Biochemist: The surface this nanobody covers spans a helical stretch and a neighbouring beta strand of its target, an ABM domain-containing protein from Actinomycetes.

The target sequence is: MPYAVIARYRVAPEDTAVVRAALEKMRTHTLREPGNLLYILHTDPADPAIFTIYEQYADESGFEAHKNTPHFAEHILGTIFPRLTERVVSFGSVLD

The starting nanobody is: QVQLVESGGGSVQAGGSLRLSCAASGSLSGIDVLGWFRQAPGKEREGVAALLTGNGITYYANSVKGRFTVSLDNAKNTVYLQMNSLKPEDTALYYCAALDLGIRYTTGPGGYDYWGQGTQVTVSA

How do they meet?

Structural biologist: Every structure and outcome here comes from prediction, not from measurement. Numbering runs sequentially along each chain, without an antibody scheme. In the binder's CDR1, Asp32 forms a salt bridge with target Lys67, and Val33 rests against target Leu77. CDR2 covers the target's Asn68, Pro70, Leu77 and Gly78. CDR3 sets Leu99 and Leu101 against target Phe81, then hydrogen-bonds through its backbone to the target strand at Arg87 and Val89.

Biochemist: That is our working design, then. What does R104L, in CDR3, do in the first round?

Structural biologist: It comes out about level in silico and is not kept. Binder Arg104 makes a backbone-to-backbone hydrogen bond with target Val89, which in principle needs no particular side chain. That may explain the tolerance, though the leucine variant has no reliable pose to show that the bond survives.

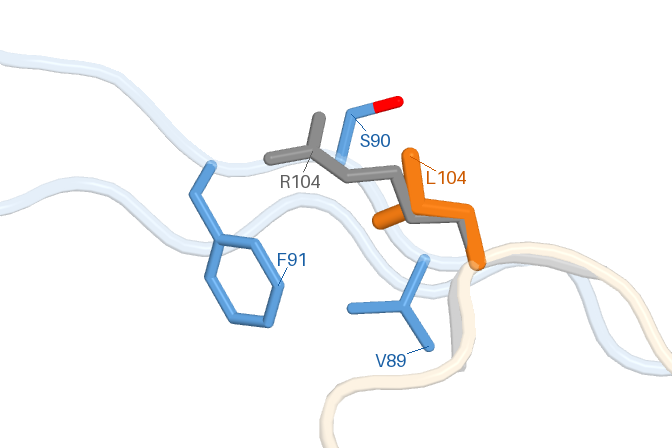
R104L near target Val89, Ser90 and Phe91, with the old side chain in gray, the new one in orange and target residues in blue. Throughout, dashed lines are the polar contacts of just the one model drawn; the text follows the consensus of the predictions, so the two can differ.

Biochemist: What about V33N in CDR1 together with N55S in CDR2?

Structural biologist: The pair underperforms in silico and is dropped. Binder Val33 offers target Leu77 a nonpolar partner, while binder Asn55 lies against target Asn68 and hydrogen-bonds to its backbone. Asparagine may be too polar for the first job, or serine too short for the second, but the variant's placement is uncertain and the effects cannot be separated.

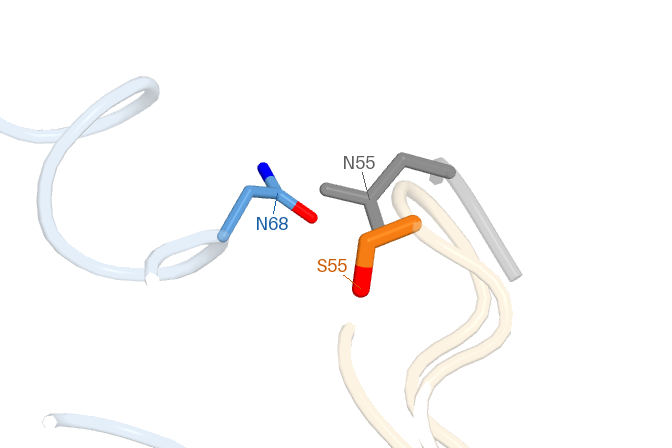
The N55S mutation beside target Asn68.

Biochemist: How does I57R in CDR2 fare with G110D in CDR3?

Structural biologist: It underperforms the working design in silico, so neither mutation stays. Binder Ile57 sits against target Pro70, and binder Gly110 just grazes target Phe81, Pro82 and Leu84. Both mutations bring charge to largely nonpolar surroundings. Either could be costly, and there is no dependable model of the new contacts.

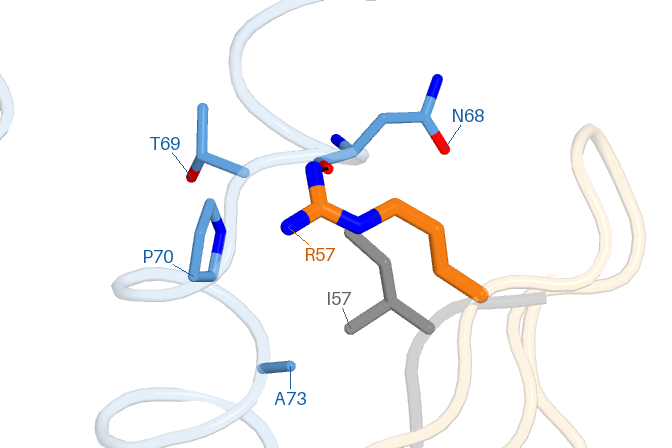
I57R with target Asn68, Thr69, Pro70 and Ala73.

Biochemist: And G102R with Y105R, both in CDR3?

Structural biologist: Together they outperform the starting sequence in silico and give us a new working design. Binder Gly102 hardly reaches target Phe91, whereas Arg102 lies against it. At binder position 105, arginine keeps tyrosine's contact with target Val88 and turns a hydrogen bond with target Glu86 into a salt bridge.

Elsewhere, binder Gly54 and Thr106 gain hydrogen bonds to target Asn68 and Arg87 respectively, and binder Asp32 settles against target Lys67. The backbones of binder Leu101 and Ile103 lose their bonds to target Arg87. Added packing and charge pairing plausibly account for the gain, but neither mutation can be credited alone.

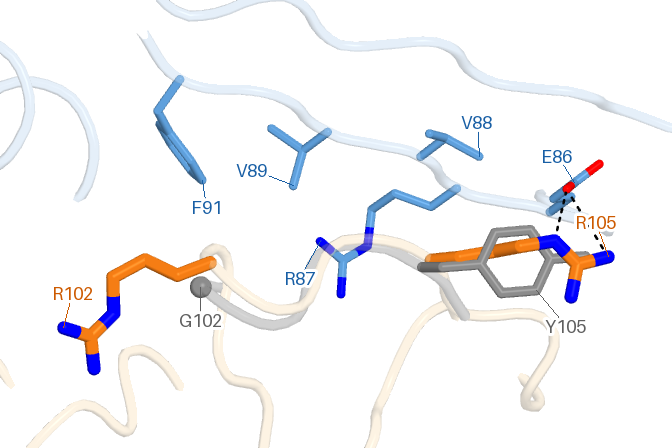
Y105R and G102R with target Glu86, Arg87, Val88, Val89 and Phe91.

Biochemist: With those arginines in place, what does I103V do in the same loop?

Structural biologist: It makes little difference in silico, and Ile103 stays. Either side chain only brushes target Arg87 and Val89, so removing a methyl group probably costs little. Binder Leu101 regains its backbone bond to target Arg87, while binder Thr106 loses its packing there.

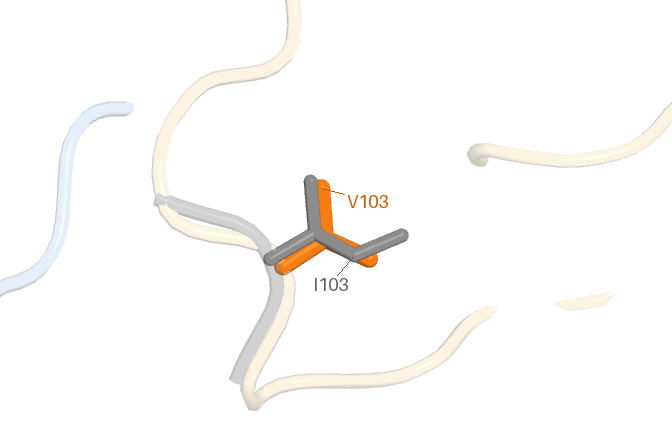
The I103V mutation, with no target residue near enough to draw.

Biochemist: What happens with L99R, near the start of CDR3?

Structural biologist: In silico it underperforms, so leucine is retained. Binder Leu99 makes a hydrophobic contact with the ring of target Phe81. The variant cannot be placed with confidence, but a long, charged side chain probably suits that spot less well than a compact, nonpolar one.

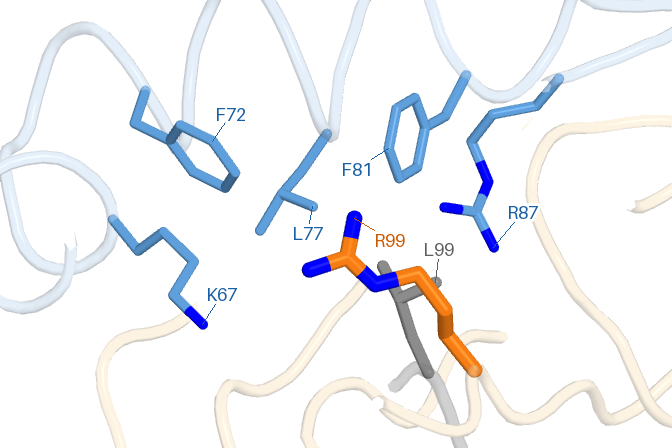
L99R among target Lys67, Phe72, Leu77, Phe81 and Arg87.

Biochemist: The next round combines D32S in CDR1 with Y59W in CDR2. What is the result?

Structural biologist: That combination underperforms in silico and is set aside. Binder Asp32 pairs with target Lys67, although it also sits near the like charge of target Glu64. Binder Tyr59 lies across target Ala73, Glu74 and Gly78. Serine cannot form the salt bridge, and tryptophan may fit the helix surface poorly. With no trustworthy pose and the mutations made together, the cause stays open.

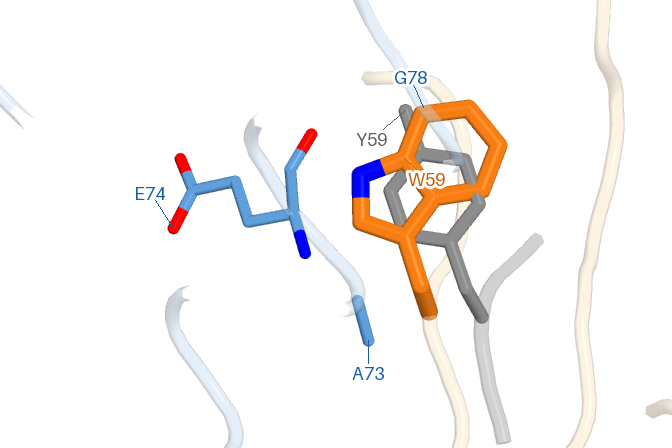
Y59W beside target Ala73, Glu74 and Gly78.

Biochemist: Suppose L99R comes with D113F, at the other end of CDR3?

Structural biologist: The variant underperforms by a wide margin in silico and is discarded. In the working design, Leu99 meets target Phe81 and Asp113 forms a salt bridge with target Arg87. The drop exceeds that of L99R alone, suggesting that phenylalanine adds a penalty in this combination. Its hydrophobic bulk may disturb the loop, but the new arrangement is unresolved.

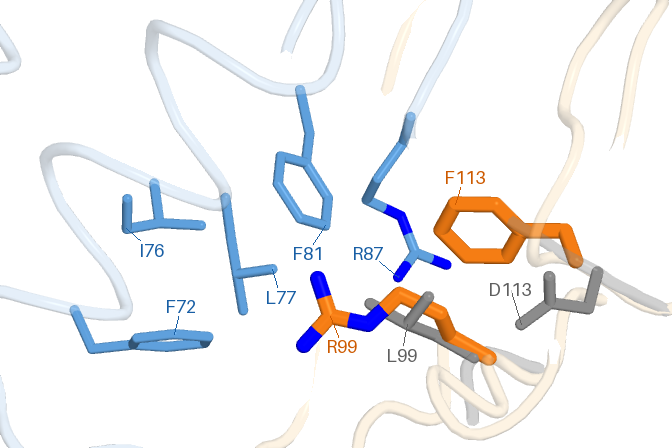
L99R and D113F laid onto the earlier design's pose, with target Phe72, Ile76, Leu77, Phe81 and Arg87.

Biochemist: Back in CDR2, how does L52Y compare?

Structural biologist: Tyrosine underperforms leucine in silico, so the working design stands. Binder Leu52 nestles among target Asn68, Phe72 and Leu77. A rigid ring with a polar tip may crowd that space, though no firm pose is available to confirm it.

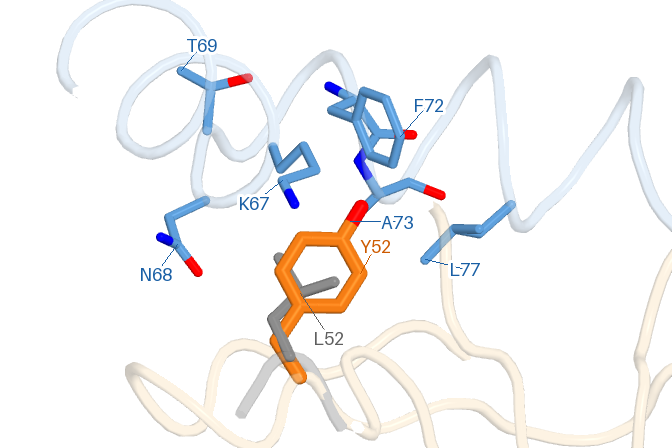
L52Y with target Lys67, Asn68, Thr69, Phe72, Ala73 and Leu77.

Biochemist: What about D100T in CDR3?

Structural biologist: It underperforms severely in silico and is not carried forward. The contacts do not explain this: binder Asp100 only skims target Arg87, and the variant's position is uncertain. Perhaps aspartate supports a loop shape that the neutral, branched threonine does not.

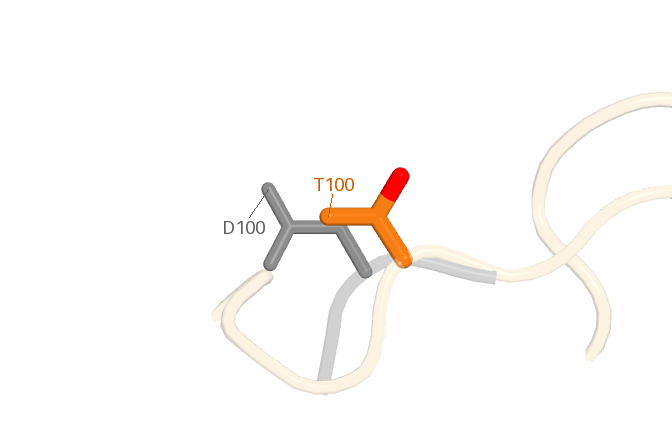
The D100T mutation, with no target residue within drawing range.

Biochemist: And I57L with Y59F, both in CDR2?

Structural biologist: They roughly match the working design in silico, and neither is adopted. Binder Leu57 still meets target Pro70 but no longer Thr69. Binder Phe59 keeps target Gly78 while giving up Ala73 and Glu74, and binder Gly54 loses its backbone bond to target Asn68. Keeping an aliphatic side chain and a similar ring appears sufficient, even without the tyrosine hydroxyl.

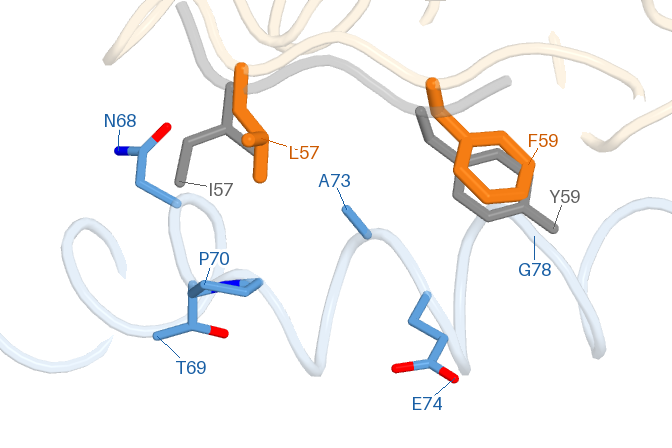
Y59F and I57L with target Asn68, Thr69, Pro70, Ala73, Glu74 and Gly78.

Biochemist: What comes of V33I in CDR1 plus R104G in CDR3?

Structural biologist: The result in silico is essentially a tie, leaving the working design unchanged. Binder Ile33 contacts target Leu77 as valine does, and binder Gly104 preserves the backbone bond to target Val89. Target Arg87 gains a bond from binder Leu101 while losing contacts with binder Thr106 and Gly111. Alongside R104L, this suggests that binder position 104 works mainly through its backbone.

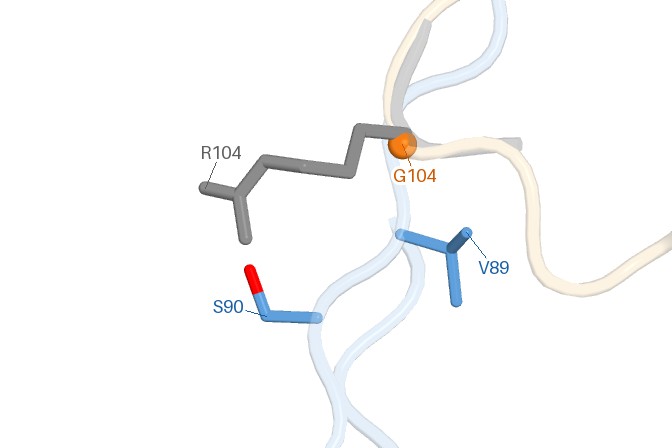
R104G next to target Val89 and Ser90.

Biochemist: How does D113N, in CDR3, do by itself?

Structural biologist: It outperforms the working design in silico and is carried forward. Binder Asp113's salt bridge with target Arg87 disappears, and Asn113 makes no lasting target contact. That arginine also loses hydrogen bonds from binder Thr106 and Gly111, plus packing with Thr106, but gains a backbone bond from binder Leu101. These contacts do not readily explain the gain. A neutral residue of similar size may let the loop settle differently, and the salt bridge appears dispensable.

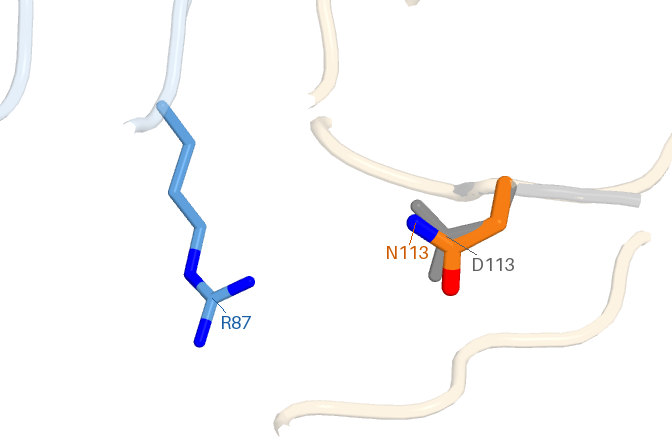
D113N near target Arg87.

Biochemist: On that background, what does L99F do in CDR3?

Structural biologist: Phenylalanine underperforms heavily in silico, so Leu99 remains. Leucine rests against target Phe81, while the variant yields no convincing pose. Since both arginine and phenylalanine fare worse here, size and shape probably matter, and hydrophobicity alone seems insufficient.

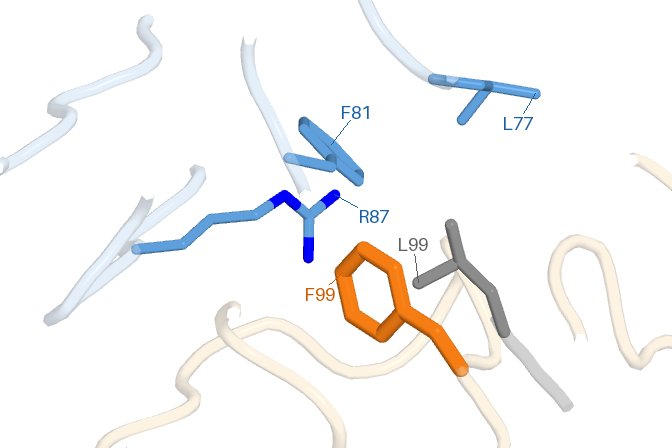
L99F with target Leu77, Phe81 and Arg87.

Biochemist: And Y59G in CDR2?

Structural biologist: By a large margin, it underperforms in silico, and tyrosine stays. Binder Tyr59 covers target Ala73, Glu74 and Gly78, whereas glycine holds no stable contact. Binder Gly54 also loses its bond to target Asn68, and binder Arg102 loses the salt bridges it now makes with target Glu60 and Glu64. Given that phenylalanine is tolerated alongside I57L, the ring may help seat the whole nanobody.

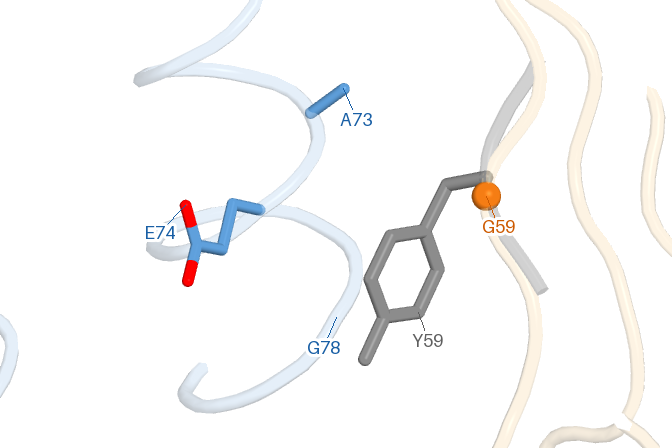
Y59G beside target Ala73, Glu74 and Gly78.

Biochemist: What does the round with G110N, in CDR3, show?

Structural biologist: It far outperforms the working design in silico and is kept. Binder Gly110 only grazes target Phe81 and Pro82, but Asn110 forms a backbone-to-backbone hydrogen bond with Phe81. Binder Gly108 gains a similar bond with target Thr85, binder Pro109 meets target Pro82, and binder Arg104 leans on target Val89. Binder Thr107 loses its contact with target Glu86. Since the new bonds use the backbone, asparagine probably favors a loop shape that fits the target. The similarly sized aspartate may differ through its charge, but it appears only with I57R, on an earlier background.

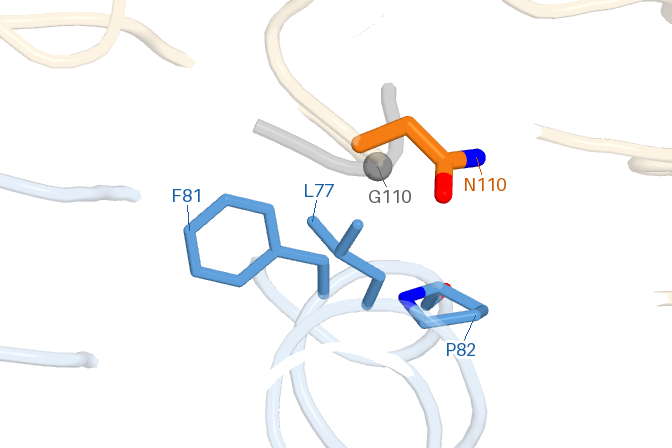
G110N with target Leu77, Phe81 and Pro82.

Biochemist: Which design is best overall?

Structural biologist: The one carrying G102R, Y105R, G110N and D113N. It far outperforms the start in silico, and its interface is predicted with confidence.

Its sequence is: QVQLVESGGGSVQAGGSLRLSCAASGSLSGIDVLGWFRQAPGKEREGVAALLTGNGITYYANSVKGRFTVSLDNAKNTVYLQMNSLKPEDTALYYCAALDLRIRRTTGPNGYNYWGQGTQVTVSA

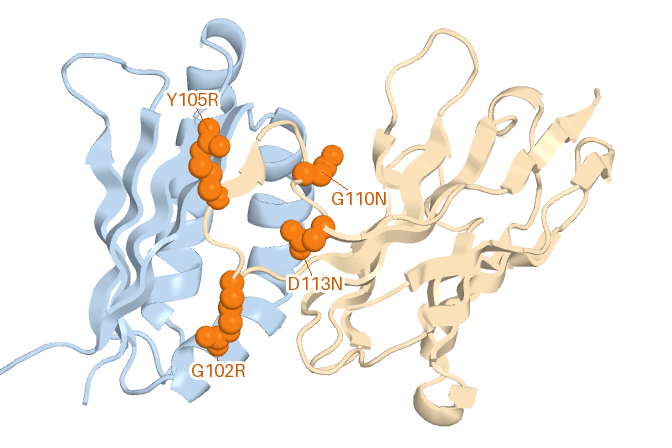
The whole final complex, with the target in pale blue, the binder in pale orange and side chains that differ from the start as orange spheres.

Biochemist: So what does this target want from a binder?

Structural biologist: Over the helices, the predictions favor moderately sized aliphatic side chains: binder Leu99 and Leu101 at target Phe81, binder Val33 at target Leu77, and binder Leu52 and Ile57 around target Asn68 and Pro70. They favor a tyrosine-sized ring at binder position 59. The best model also keeps binder Asp32 paired with target Lys67 and binder Asn55 bonded to target Asn68.

Along the strand and beside it, they favor CDR3 backbone bonds to target Phe81, Thr85, Arg87 and Val89, with asparagine at binder positions 110 and 113. Binder Arg102 and Arg105 are favored as a pair, the first reaching target Glu60, Glu64, Tyr3 and Phe91, the second target Glu86 and Val88. Binder positions 103 and 104 allow some variation.

On the binder, the predictions argue against larger side chains at 52 or 99, removing the ring at 59, and threonine in place of Asp100. Bulk at 113 and new charge or polarity facing the nonpolar patches also look unfavorable, though that evidence comes only from combined mutations.